The binder covers a patch of β-strands and neighboring loops on a YdhG-like domain-containing protein from Bacillota. This surface offers tyrosine rings and methionines for nonpolar contact, alongside polar side chains and backbone groups that can form hydrogen bonds. All structures and binding effects described here come from computation, and none has been measured in the laboratory.

Target sequence: MMKTEFKSVDQYIENCPPEQQAVLREVRKIIHDTIPEAQEKISYDMPTFELFGGNVIHFAANKAHLGIYPGAAAIVAFAEKLSVYKTTKGAIQIPYTEPLPKQLIEEITEFCAHEREEKYKNKKR

Starting binder sequence: SKYPKEDVERLNKILKEDADARYLFMKATEAAEKLGKLDEFMAKAMALAGAGGTSEEHKALFTKMIDLQ

A model of the two together, with the target as the first chain:
């Protein structure tokens, strides 16, 4: 279960129920390995990956599912591959009873990182 | 505060217990600020909380605000 003020992703995961910790470490590793240059932080009490001073992607534990929050553009871009999951505006729900879709998470993370980089370049012009 | 304490507490409980709702609330707040509708949005969110709105009903409200952008 989530706490209201965490200083690090390690602290966040350690304060989640033990049965959720393995999947949280797994998604953290998938995202980290995809964008190893990103910084980790906590934003809105959620683990967050940051590039160019802006948020790339979030994840969080809910009661019955892992939440991944790549933002609305990614949900639209990956709509067909995401059809087997419940989604809301900007959020993907992956039940704890299902394995993580590693390749799909890698692809979404790359999309979000590219989007963040493009926003950074356009703001500097 | 501007809103009944009990309504604020109900909304905060939803946001603490549902990370999907929390994410959508923050995005909805950002959208409402850009559109100059923050007071209207907050009033609707508090009224729904005070009426016993579920997390799903709140997520629907937040999504509607985001979609106005």
């Amino acid at each position: 279960m989530m706490k209201t003020e965490f200083k690090s992703v390690d602290q966040y995961i350690e304060n989640c129920p033990p049965e959720q910790q393995a999947v949280l470490r797994e998604v953290r590793k998938i995202i980290h390995d995809t964008i190893p240059e990103a910084q980790e932080k906590i934003s809105y009490d959620m683990p967050t990956f940051e590039l160019f001073g802006g948020n790339v992607i979030h994840f969080a534990a809910n009661k019955a599912h892992l939440g991944i929050y790549p933002g609305a553009a990614a949900i639209v871009a990956f709509a067909e591959k995401l059809s087997v999951y419940k989604t809301t505006k900007g959020a993907i729900q992956i039940p704890y009873t299902e394995p993580l879709p590693k390749q799909l998470i890698e692809e979404i993370t790359e999309f979000c990182a590219h989007e963040r980089e493009e926003k950074y370049k356009n703001k500097k012009r | 505060s501007k809103y009944p304490k009990e309504d604020v507490e109900r909304l905060n409980k939803i946001l603490k217990e549902d990370a999907d709702a929390r994410y959508l609330f923050m995005k909805a707040t950002e959208a409402a600020e850009k559109l100059g509708k923050l007071d209207e949005f907050m009033a609707k969110a508090m009224a729904l909380a005070g009426a016993g709105g579920t997390s799903e009903e709140h997520k629907a409200l937040f999504t509607k605000m985001i979609d106005l952008q």

The binder is a helical miniprotein of 69 residues. On its helix 2, A19 makes a backbone hydrogen bond to target N62, and D20 hydrogen-bonds to target N62, H65, Y69 and Q93. Binder Y23 lies among target M46, H58, Y69 and G90, while R22, M26 and E30 meet the target loop at Y44. Binder L24, together with T63, I66 and D67 from helix 4, gathers around target K89. Every mutation below is in the binder, and each design is built on the running best and compared with it.

The first design, E30Y+I66V, is predicted to weaken binding greatly. E30 on helix 2 had hydrogen-bonded to target Y44, and I66 on helix 4 had rested against target K89. Tyrosine replaces a carboxylate with a bulky ring, and valine shortens the nonpolar reach. No reliable bound arrangement emerges, so neither change can be singled out.

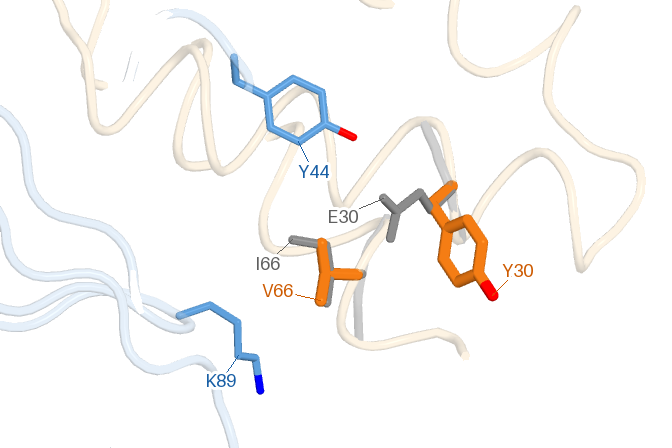
E30Y+I66V laid onto the earlier pose near target Y44 and K89, with old side chains gray, new ones orange and target residues blue. Here and below, any dashes link polar atoms that lie close in one sampled model; the discussion ignores those that don't recur across predictions.

With L15Q+G53A, predicted affinity rises. L15 on helix 1 had no persistent target contact, whereas glutamine there touches target M2. Position 53 lies in a loop and stays clear of the target, though alanine could help indirectly by restricting a flexible backbone. Either mutation might be responsible, and both enter the running best.

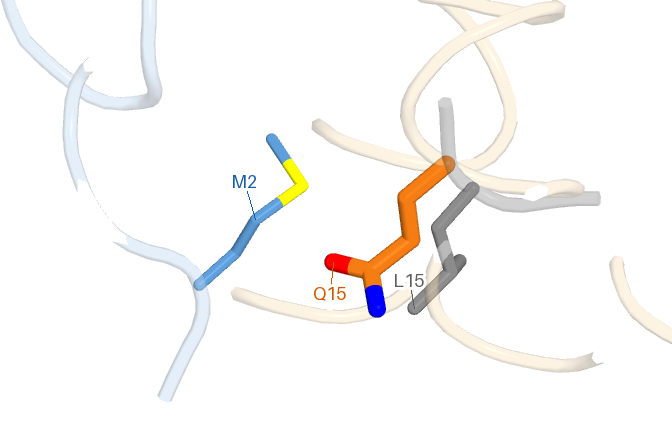
L15Q beside target M2.

A19W+T63Q is strongly disfavored by the calculation. The tryptophan keeps the backbone bond to target N62, adds one to the backbone of A61, and spreads across F6, Y12, D45, M46 and A60. Binder Q63 still meets target K89, and K27 and E30 settle against target Y44. However, binder L24 and I66 leave target K89, and R22 loses its bond to the target D45 backbone. A large side chain can apparently gain contacts locally while unseating others.

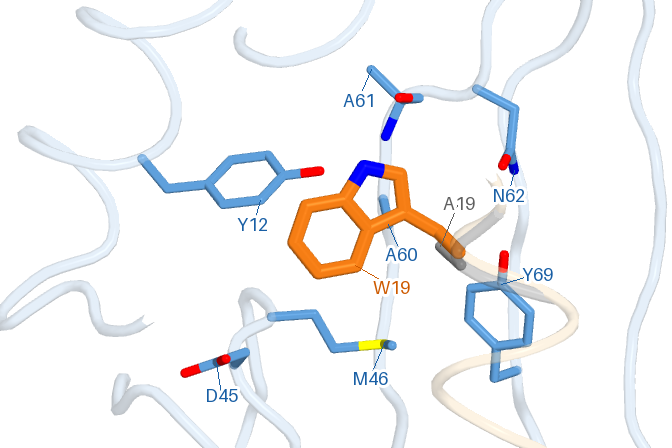
A19W among target Y12, D45, M46, A60, A61 and N62.

Next comes K16M+A19S+L24Y, which is predicted to impair binding severely. The binder adopts a different pose. Position 16 on helix 1, which only grazed target M2 and E5, now lies against target N62 and forms a backbone bond with target K63. S19 trades the N62 bond for one to target Y69, and Y24 scarcely reaches target K89. The new contacts seem a poor substitute for the original fit.

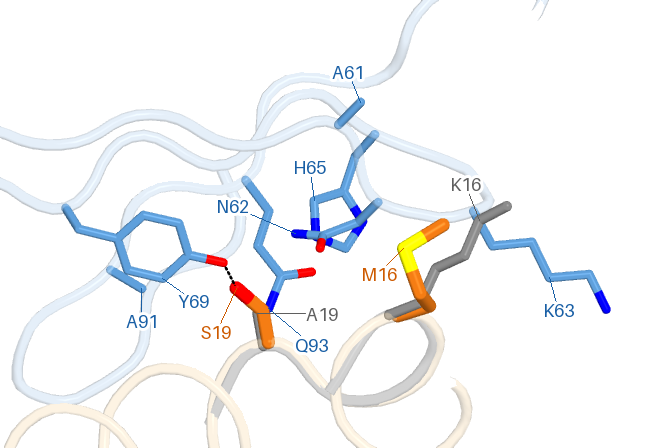
A19S and K16M near target N62, K63, H65, Y69 and Q93, with the old binder laid onto the new pose.

Predicted affinity falls sharply for A19V+R22Q+D67E. V19 retains the backbone bond to target N62, but binder D20 loses its backbone bond to target Y69. R22 had bonded to the backbones of target Y44 and D45, while glutamine keeps only the Y44 bond. E67 preserves the negative charge yet loses the salt bridge to target K89, a reminder that charge pairing also depends on geometry. New contacts from binder K27 and E30 to target Y44 evidently do not compensate.

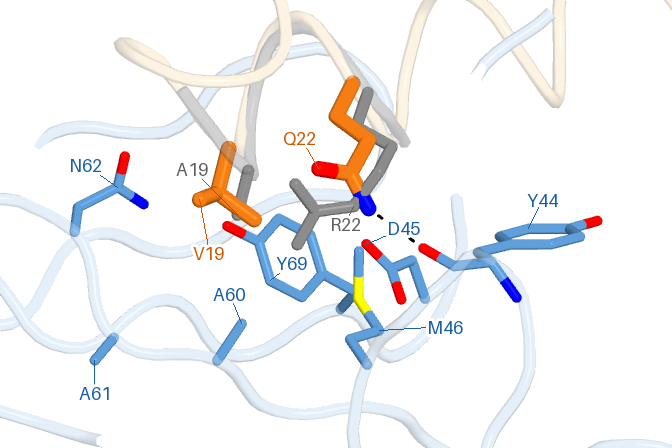
R22Q and A19V near target Y44, D45, M46 and N62.

The calculation heavily disfavors D20K+K27Y and cannot place this binder with confidence. K27 on helix 2 had no lasting contact, but D20 sat within the hydrogen-bond network of target N62, H65, Y69 and Q93. Lysine is longer and oppositely charged, and its ammonium group cannot accept hydrogen bonds. That makes D20K the likelier cause, although it is not tested alone.

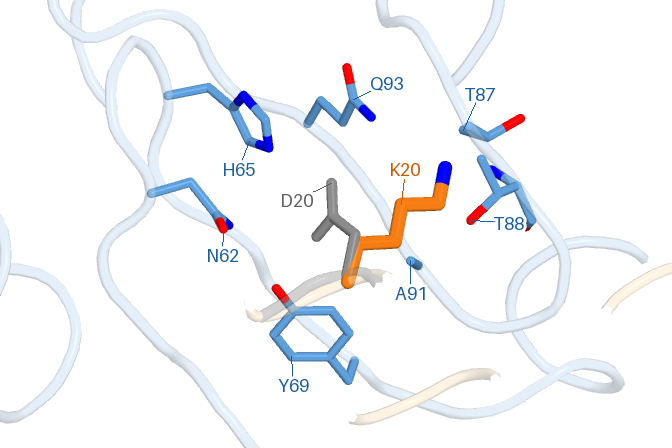
D20K laid onto the earlier pose near target N62, H65, Y69 and Q93.

K59Q+T63V+K64E, all on helix 4, is predicted to strengthen binding. Positions 59 and 64 stay off the target. V63 touches target K89 as threonine did, and binder K27 gains contact with target Y44. Valine swaps a hydroxyl for a methyl group, which may suit the hydrocarbon stem of the target lysine, and the lower positive charge could also help beside it. The contacts do not settle the cause, and all three mutations are carried forward.

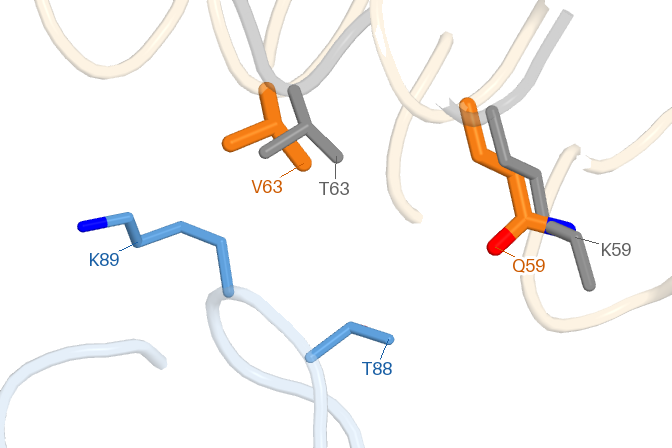
T63V and K59Q, shown with target T88 and K89.

For A19P+M26K, the predicted loss of affinity is large. P19 nestles against target A60 and N62, but the backbone bond to N62 disappears. Proline lacks an amide hydrogen and constrains the helix, either of which could matter here. K26 still lies against target Y44, although it brings a charge where methionine was nonpolar.

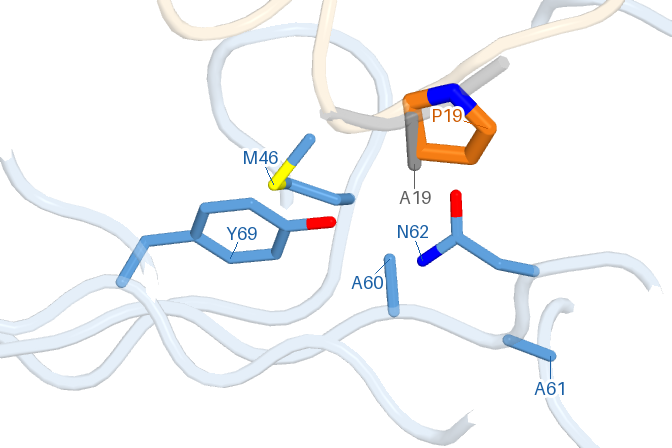
A19P near target M46, A60, A61 and N62.

E17D+A19W+Y23L is predicted to weaken binding substantially, and no dependable pose is found. E17 on helix 1 had no regular contact. Tryptophan again adds bulk at position 19, beside target N62, while leucine removes the ring that lay among target Y44, H58, Y69 and G90. Crowding at one site and poor filling at the other are plausible explanations.

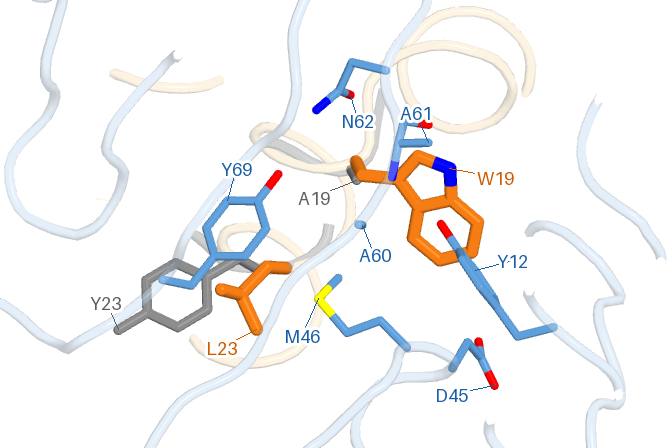
A19W and Y23L with target M46, A60, N62 and Y69.

With E17Q+D20Q+M26Q, predicted affinity drops steeply, and the binder's placement is uncertain. Position 17 was away from the interface, but M26 had offered a nonpolar surface to target Y44. Glutamine at position 20 can still form hydrogen bonds, yet it is neutral and longer than aspartate, so it may not fit the network around target N62 and Q93.

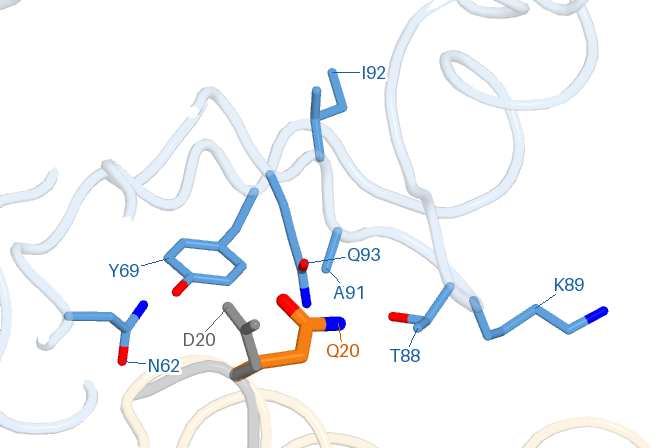
D20Q laid onto the earlier pose near target N62, Y69 and Q93.

Q15K+D67N is also strongly disfavored, with no trustworthy model of the complex. Q15 had touched target M2, and D67 had formed the salt bridge with target K89. Asparagine has nearly the shape of aspartate but no charge. Together with the earlier design containing D67E, this suggests that both charge and length matter, though other mutations accompany each change.

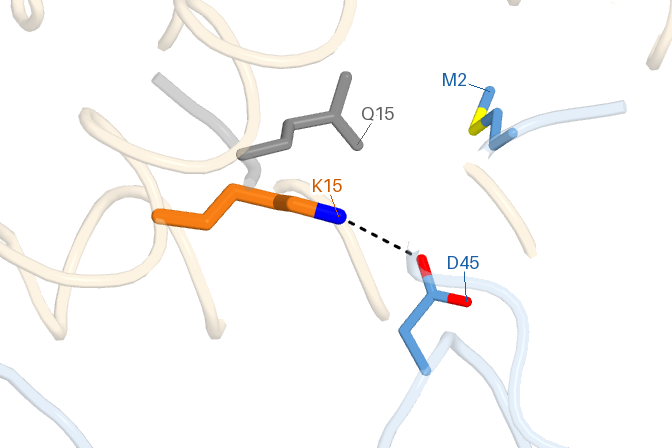
Q15K near target M2 and D45.

R22N+Y23H+L24I is predicted to impair binding markedly and leaves the pose unresolved. Asparagine is probably too short to reproduce arginine's bonds to the target Y44 and D45 backbones. Histidine offers a smaller, more polar ring than tyrosine, and isoleucine branches closer to the backbone than the leucine that met target K89. Their separate effects are unknown.

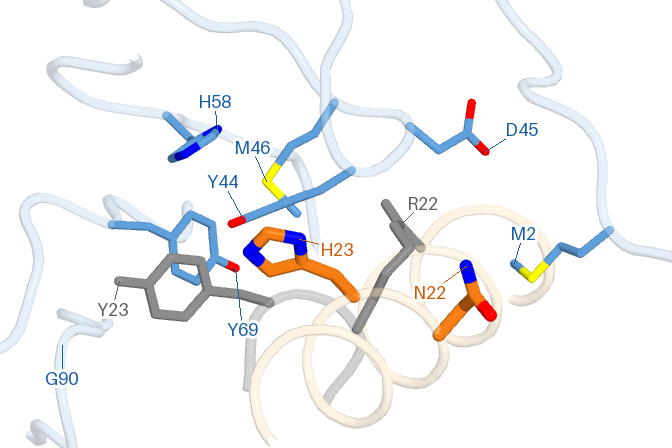
Y23H and R22N laid onto the earlier pose near target Y44, D45, H58 and Y69.

The single mutation Q15L is predicted to improve binding and joins the running best. It restores the starting residue, which only brushes target M2, so the contacts do not explain the gain. Leucine's preference for helices may contribute. In hindsight, the earlier benefit of L15Q+G53A may have come from G53A, although the surrounding sequence has since changed.

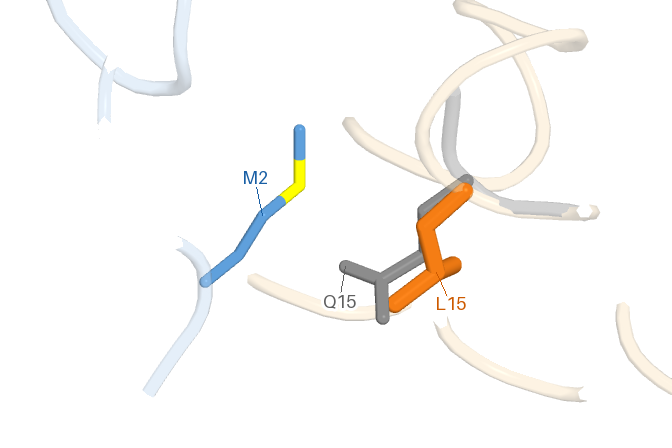
Q15L beside target M2.

Predicted affinity falls far with D20F+Y23V+I66Y, which yields no convincing bound structure. Phenylalanine cannot make aspartate's side-chain hydrogen bonds, valine covers much less than the ring that lay by target H58 and Y69, and tyrosine adds bulk beside target K89. Any of these could disrupt the fit.

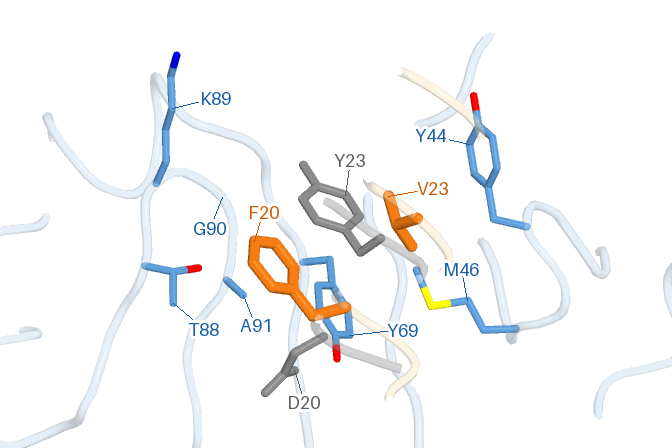
D20F and Y23V with target Y44, M46, Y69 and G90.

The calculation strongly disfavors D20Y+M26R+I66L, and the pose shifts. Y20 gives up the polar network to lie against target Y69, G90 and A91, bonding to the G90 backbone. R26 touches target Y44 and D45, while L66 loses target K89. Binder R22 loses its bonds to the target backbone, and Y23 slides from target Y69 to M46. The gains, including a salt bridge from binder E56 to target K86, appear insufficient to offset these losses.

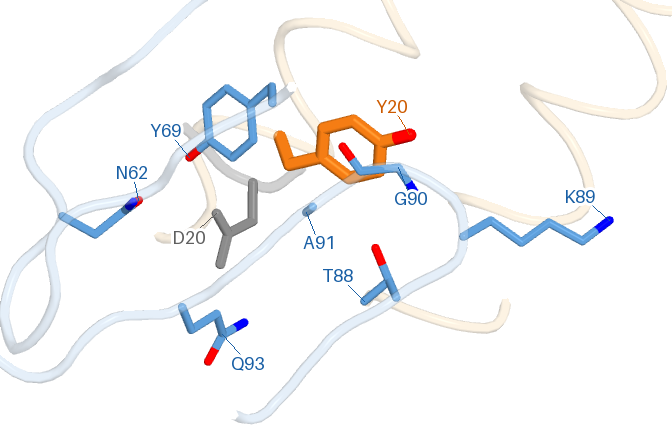
D20Y near target N62, Y69, G90, A91 and Q93.

R22I+E30H is predicted to weaken binding considerably. Isoleucine touches target M2 and Y44, but its side chain cannot donate hydrogen bonds to the loop backbone. H30 loses glutamate's bond to target Y44. Binder Y23 and K27 also part from that tyrosine, and L24 from target K89, suggesting that the polar contacts help hold all of helix 2 in place.

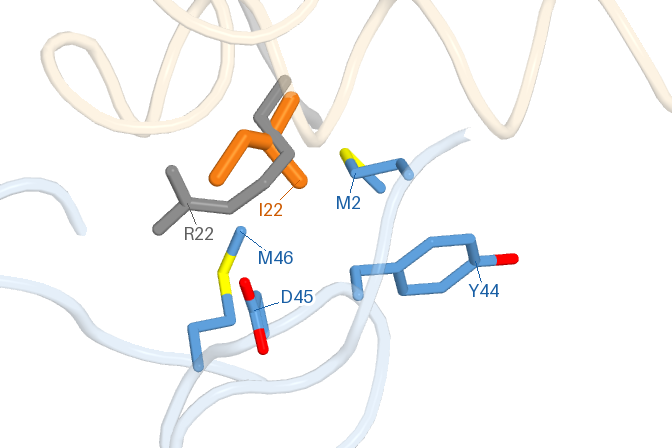
R22I near target M2, Y44, D45 and M46.

The best design overall is the one produced by Q15L, which differs from the start by G53A+K59Q+T63V+K64E. Its interface is modelled with confidence, and its predicted binding is much stronger than that of the starting binder.

Final binder sequence: SKYPKEDVERLNKILKEDADARYLFMKATEAAEKLGKLDEFMAKAMALAGAGATSEEHQALFVEMIDLQ

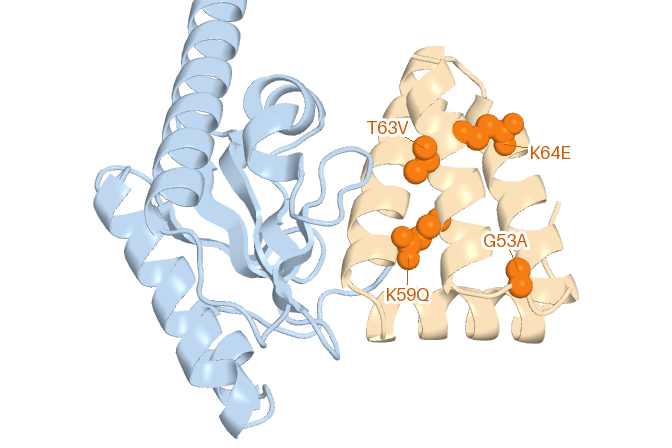
The final complex, with the target pale blue, the binder pale orange and side chains that differ from the start as orange spheres.

The predictions favor keeping the contacts of binder helix 2 intact. These call for a small alanine at 19 with its backbone bonded to target N62, and an aspartate at 20 for target N62, H65, Y69 and Q93. They also include an arginine at 22 for the target Y44 and D45 backbones, and a tyrosine at 23 among target Y44, H58, Y69 and G90. Binder M26, K27 and E30 complete the contact with target Y44. Around target K89, the favored arrangement is nonpolar L24, V63 and I66, with D67 supplying the opposite charge.

The calculations argue against bulk or proline at binder position 19, replacing D20, shrinking R22 or Y23, and neutralizing or lengthening D67. Because these changes all come in combinations, each warning is an inference. The predicted gains come from modest changes at or beyond the edge of the interface that leave its central hydrogen bonds undisturbed.